# A nanobody against sulfur reduction protein DsrE

The target is bacterial sulfur reduction protein DsrE: MVKVQEPVKESFVILCASGFDHVARAKSALMFAALAAAAEYHTVVYCIQQGVDIMVRGAIQEYEKEHPSKPSLSQRLKEALDEGVEILCCSQTMENKGLTEEDLIEGARVSGAMTLIDITVDAKGVLCF

The starting nanobody, numbered sequentially along its chain: EVQLVESGGGLVQAGESLRLSCAASGSIVEKHIVGWYRQPPGKQREGVAAITASGETAYAESVKGRFAISKANAKNTVYLQMNSLRPEDTAVYYCKVGIEGRDYWGQGTQVTVSS

A model of the two together, with the target as the first chain:
């Protein structure tokens, strides 16, 4: 009897603490997340600290008005979202900054700190930026 | 609508070269990451190479130094130059693009490398 084998994607986690304070690091976080997803990992970017700032609606666009660059942070984010990268923002960071989920871009969600621990325990790889 | 068509596969001897093409619809290649993947006989599909919209490239270790991904935005086409082919490179090769969280795959092109 032939059993149908369920497809299982292994997971990959990007912890991103960098935002407009270290734009080159934030760009790298999003690029490697997109590449991990393209390599067929279920890929999560978990944002803490300044990494949450880049997920606020309109924030990248406002930053880029005064800081044009190539490749842009908006291009990196678009590539990550196009590849199906899941974006989570730390609830404690959100509270500290007075933000709610309504302030975030479409495609980003609020998540608690225990989620980060759980997903990194199960991940095949973890990168921090 | 998203359309991807691979071409350039065939039967070659070990050590020879092939160049695959992935012709895409619209402005896909200019705006999105496009990747090459392969499925060897009886094995799971695996990533081979990817190129970002800005032109950055990434490769699987098994092909690094032998394969080169490139693109021509004006032709909306991504290429995979495969040099020093080995029997273990035998597979169906697919191109793929991710758009808004969805994967779009071509139909694939067979590459067979005989010893």

All structures and outcomes here come from computation, and none is measured by experiment.

## The CDR3 and CDR1 loops

What does arginine in place of the binder's Gly98 do?

Prediction: The calculation strongly disfavors this candidate relative to its parent, the starting design. The backbone of Gly98, in CDR3, hydrogen-bonds to target Glu83. With arginine, no reliable binding arrangement emerges, perhaps because the long side chain lacks room.

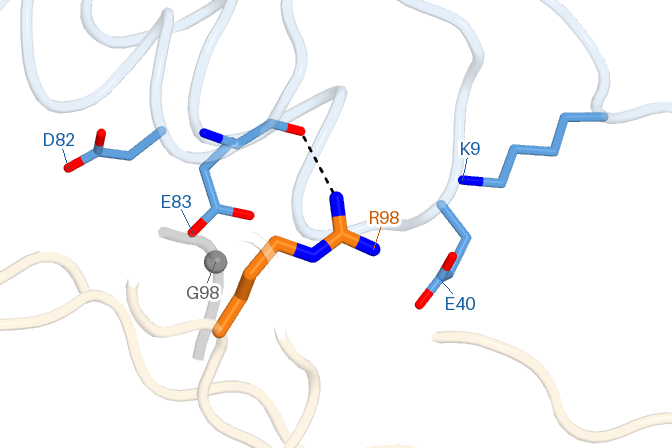
Arginine (orange) in place of binder Gly98 (gray), with target residues including Asp82 and Glu83 in blue. The close-ups each come from a single predicted structure, whose polar contacts are dashed; some don't hold up in repeat predictions, and the text doesn't count them.

What about glutamate in place of His32, with histidine in place of Ile99?

Prediction: This is a far poorer predicted binder. In the parent, the His32 side chain in CDR1 and the Ile99 backbone in CDR3 hydrogen-bond to target Asp82. The candidate cannot be placed with confidence. Glutamate may repel Asp82, but either substitution could be responsible.

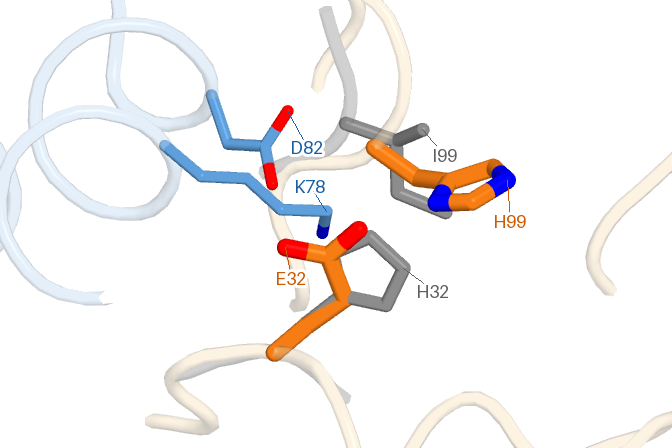
Glutamate and histidine in place of His32 and Ile99, overlaid on the parent's pose near target Lys78 and Asp82.

How does CDR3 take leucine in place of Gly101 and asparagine in place of Arg102?

Prediction: The pair is heavily disfavored. The parent's Gly101 makes backbone-to-backbone hydrogen bonds with target Leu81 and Asp82, while Arg102 only grazes Asp82. The candidate's placement is too uncertain to show what becomes of these contacts.

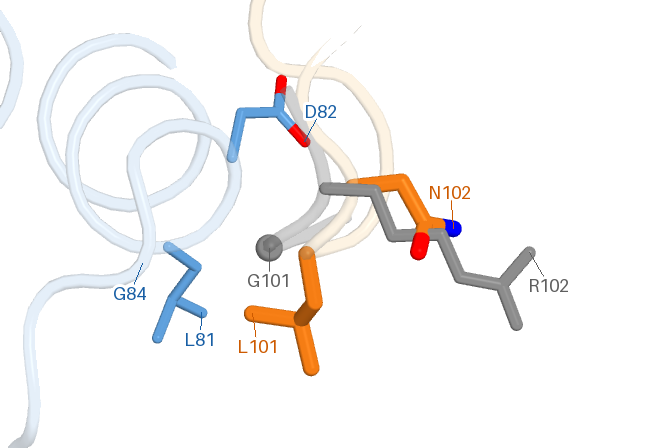
Leucine and asparagine in place of Gly101 and Arg102, overlaid on the parent's pose near target Leu81, Asp82 and Gly84.

## CDR1 and CDR2 at the target's helices

What follows from leucine in place of Ile33 and aspartate in place of Glu56?

Prediction: The candidate is favored and becomes the parent. In CDR1, Leu33 still rests against target Ala34 and Glu83 but leaves Glu79. In CDR2, the shorter Asp56 keeps the salt bridge to target Arg76 and adds contact with Met31. A closer fit may help, though neither substitution is tested alone.

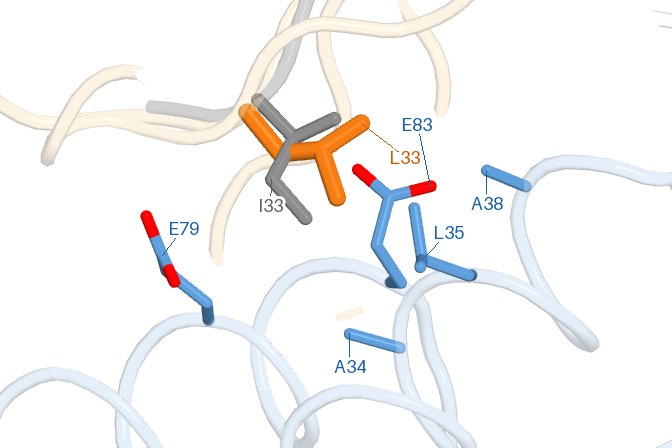
Leucine in place of Ile33, with target Ala34, Glu79 and Glu83.

What does serine in place of Ala53 do in CDR2?

Prediction: It gives a better predicted binder and is carried forward. The backbone hydrogen bond to target Glu79 remains, and the new hydroxyl bonds to Gln75 and Glu79. Binder Leu33 also gains packing against target Ala38 and Glu79, plus a backbone bond to Glu79. These gains apparently outweigh the loss of hydrogen bonds from the binder's Lys31 backbone to target Gln75 and from binder His32 to target Lys78.

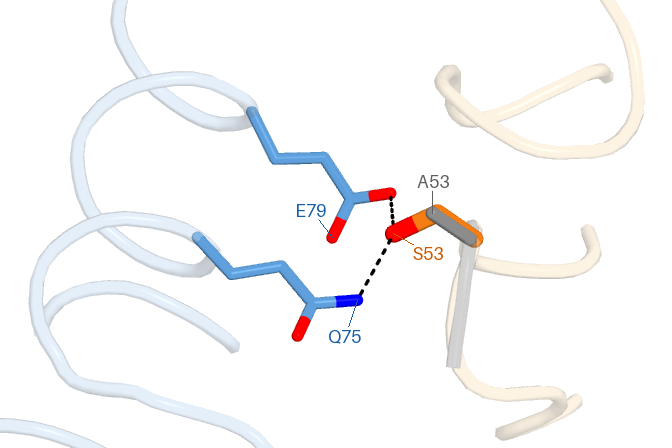
Serine in place of Ala53, with target Gln75 and Glu79.

## The CDR2 and CDR3 contacts

How do asparagine in place of Asp56 and glutamate in place of Gly101 fare?

Prediction: Together they are strongly disfavored. Asn56 still meets target Met31, but the salt bridge to Arg76 becomes an ordinary hydrogen bond. Glu101 loses the backbone bond to target Asp82 and only brushes the surface. Either loss could matter, and relieving a like-charge contact between binder Asp103 and target Glu83 does not compensate.

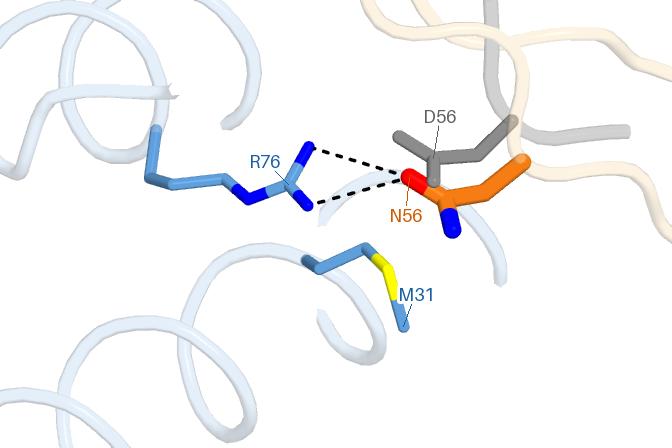
Asparagine in place of Asp56, with target Met31 and Arg76.

And tyrosine in place of Gly101, on its own?

Prediction: The result is a much poorer predicted binder. Tyrosine lies against target Leu81 and Gly84 but gives up the backbone bond to Asp82. That bond seems worth more than the new packing, even with binder Asp103 again clear of target Glu83.

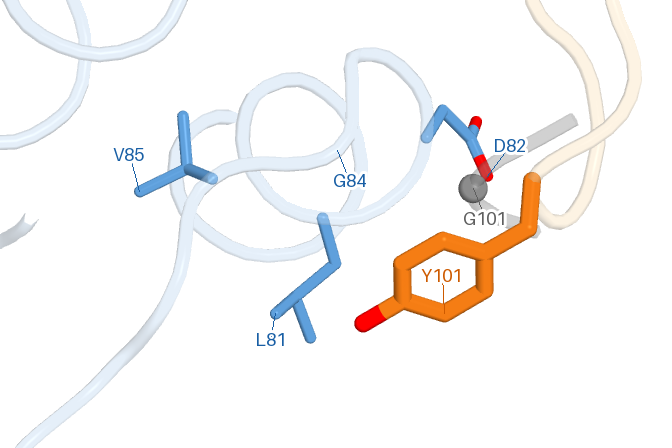
Tyrosine in place of Gly101, with target Leu81, Asp82 and Gly84.

What happens with alanine in place of both Ser54 and Gly98?

Prediction: The calculation favors this candidate, making it the new parent. Ala54 stays against target Pro71 but lacks serine's hydrogen bond to Arg76. Ala98 trades a backbone bond to target Glu83 for packing against it, and binder Asp103 no longer sits close to that like charge. The gain may lie around Glu83, but the two substitutions' effects cannot be separated.

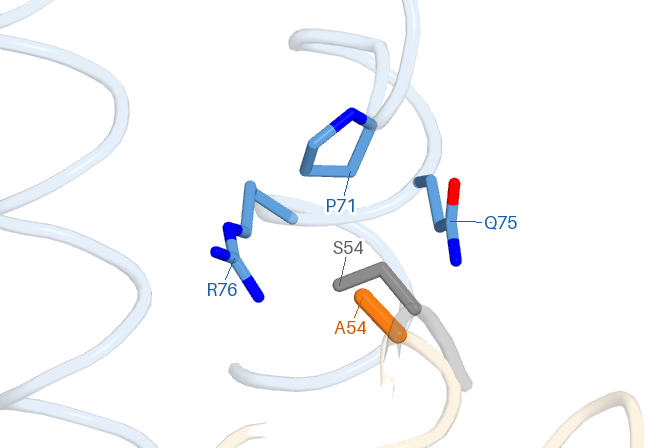
Alanine in place of Ser54, with target Pro71, Gln75 and Arg76.

What does asparagine in place of Ala98 do?

Prediction: It is disfavored by a wide margin. Asn98 contacts target Asp82 and Glu83 and hydrogen-bonds to the Asp82 backbone, but binder Gly101 loses its own bond to that backbone. The larger side chain appears to displace an interaction the loop depends on.

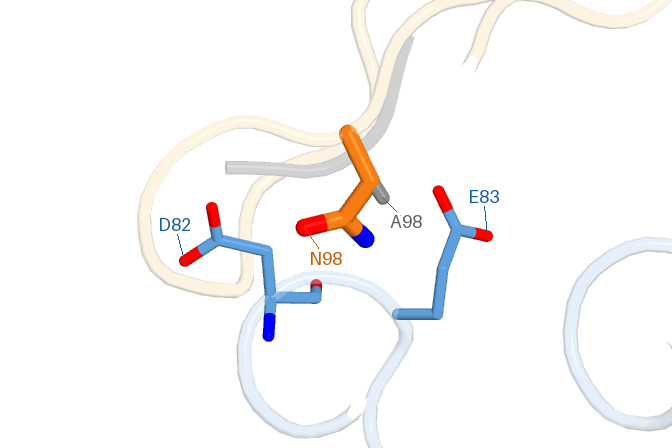
Asparagine in place of Ala98, with target Asp82 and Glu83.

How does arginine in place of Gly101 fare?

Prediction: It comes out about level, so the parent stays. Arg101 preserves the backbone bond to target Asp82, which suggests that a large residue is acceptable here if that bond survives. Its added packing against target Gly84 and hydrogen bonds to the Gly84 and Val85 backbones bring no evident benefit.

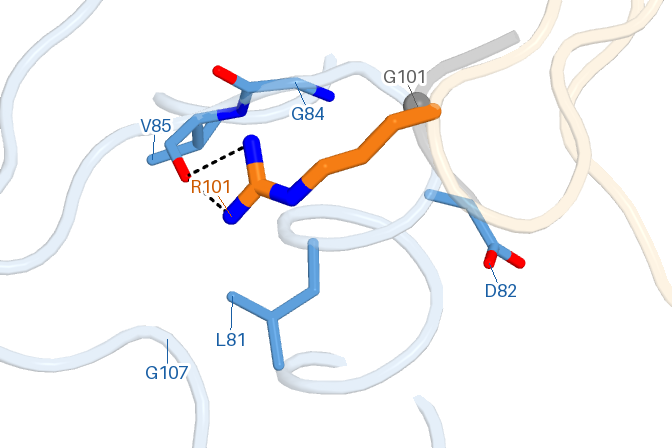
Arginine in place of Gly101, with target Asp82, Gly84 and Val85.

## Across the three binding loops

What about asparagine in place of Leu33, with lysine in place of Ala54?

Prediction: This candidate is a far poorer predicted binder. In the parent, Leu33 nestles among target Ala34, Ala38, Glu79 and Glu83, and Ala54 meets Pro71. The candidate yields no dependable model of the complex. Asparagine may be too polar for leucine's site, or lysine may be repelled by target Arg76.

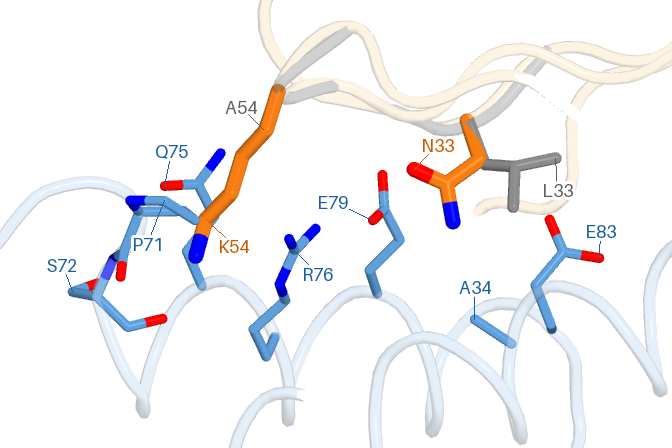
Asparagine and lysine in place of Leu33 and Ala54, overlaid on the parent's pose near target Ala34, Pro71, Arg76 and Glu79.

What is the effect of arginine in place of Glu100?

Prediction: Predicted binding is essentially unchanged, and the parent is kept. Either residue hydrogen-bonds to target Asp82 through its backbone, which probably explains why reversing the charge at this CDR3 position matters so little.

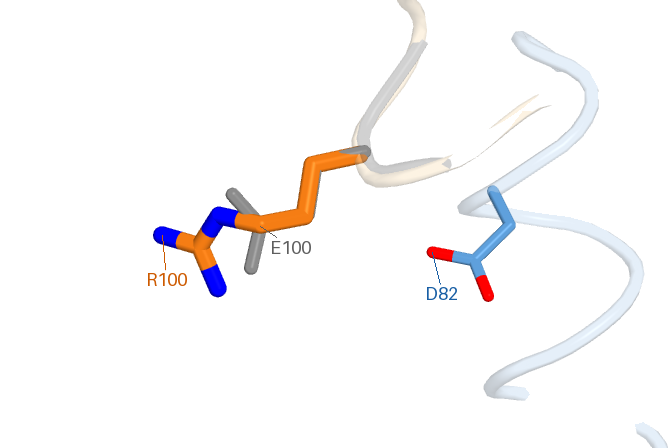
Arginine in place of Glu100, with target Asp82.

And valine in place of Ala50, in CDR2?

Prediction: The calculation has no clear preference, so alanine stays. Ala50 only skims target Leu35, and valine makes similarly faint contact with Leu35 and Ala38. The extra bulk seems to add little real packing.

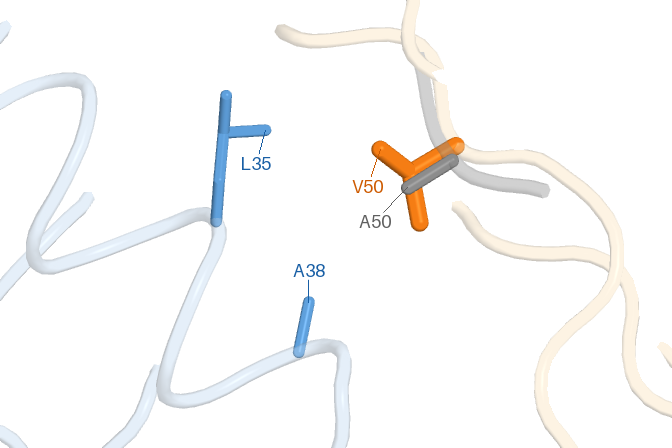
Valine in place of Ala50, with target Leu35 and Ala38.

What does glycine in place of Ser53 do?

Prediction: It is sharply disfavored. The backbone bond to target Glu79 persists, but the hydroxyl's bonds to Gln75 and Glu79 vanish. Binder Leu33 also loses its packing and backbone bond with Glu79. As the earlier comparison with alanine suggests, serine may help seat CDR1 as well as make its own contacts.

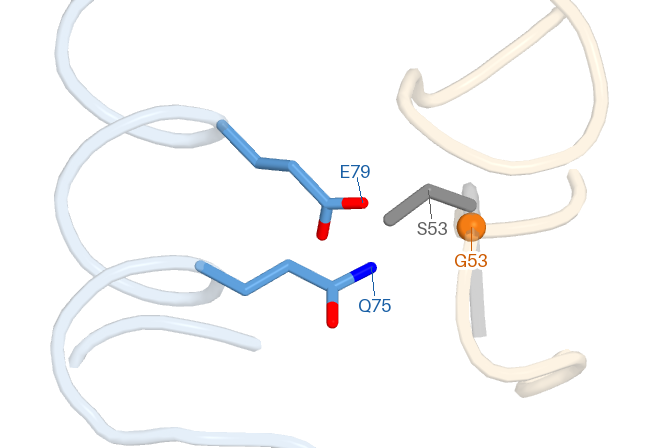
Glycine in place of Ser53, with target Gln75 and Glu79.

How do methionine in place of Leu33 and asparagine in place of Ser53 fare?

Prediction: They make a much poorer predicted binder. Met33 touches target Ala34 and Glu83 but loses Ala38 and Glu79. Asn53 lies against target Glu79 and keeps the backbone bond, yet its amide does not reproduce serine's side-chain bonds. Both positions lose interactions, so either could account for the drop.

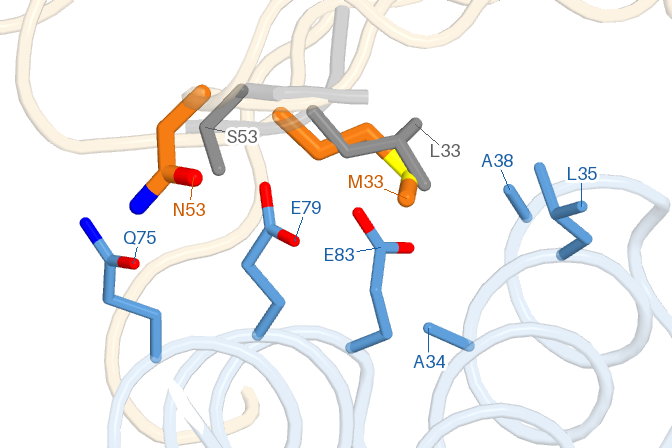
Methionine and asparagine in place of Leu33 and Ser53, with target Ala34, Ala38, Gln75 and Glu79.

What follows from glutamine in place of Glu100 and aspartate in place of Gly101?

Prediction: The pair is neither favored nor disfavored, and is not carried forward. Both positions retain their backbone bonds to target Asp82, and Asp101 adds contact with Gly84. Again, this stretch seems to tolerate new side chains while its backbone stays engaged.

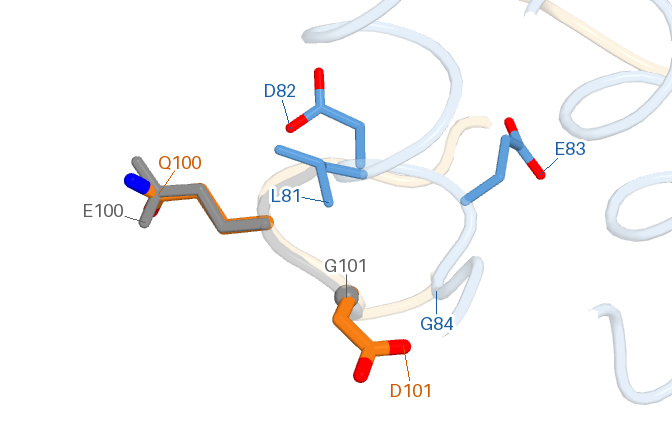
Glutamine and aspartate in place of Glu100 and Gly101, with target Leu81, Asp82, Glu83 and Gly84.

## The whole interface

The best design overall carries Leu33, Ser53, Ala54, Asp56 and Ala98. It is a far better predicted binder than the starting nanobody, and its interface is modelled with confidence.

Its sequence is: EVQLVESGGGLVQAGESLRLSCAASGSIVEKHLVGWYRQPPGKQREGVAAITSAGDTAYAESVKGRFAISKANAKNTVYLQMNSLRPEDTAVYYCKVAIEGRDYWGQGTQVTVSS

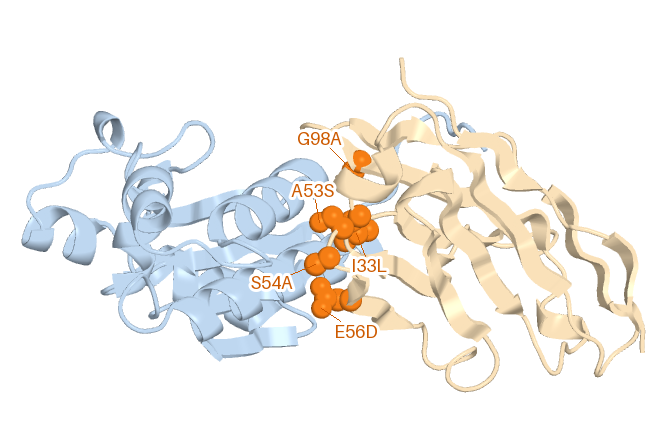
The final complex, with the target in pale blue, the binder in pale orange and the side chains that differ from the start as orange spheres.

## What DsrE wants from a binder

Against the target's helices, the predictions favor a small hydroxyl side chain at binder position 53, where serine bonds to target Gln75 and Glu79. This is the only gain traced to a single substitution. Paired substitutions support an aliphatic leucine at 33 against target Ala34 and Ala38, a small residue at 54 beside Pro71, and a short acid at 56 facing Arg76.

In CDR3, the predictions favor a small residue at 98 and an intact backbone bond from 101 to target Asp82. Glycine, arginine and aspartate at 101 all preserve that bond, and position 100 accepts acidic, neutral or basic side chains.

The modelled interface also rests on salt bridges from binder Arg45 and Lys96 to target Glu40 and Glu83, respectively. Binder His32 hydrogen-bonds to target Asp82, and binder Tyr37 to the target's Ala38 backbone, while binder Thr52 and Ala58 cover target Leu35. None of these positions is varied alone.

The predictions argue against arginine or asparagine at 98, tyrosine at 101 and removing the hydroxyl at 53. More broadly, they disfavor new side-chain contacts that come at the cost of the backbone pairing with target Asp82.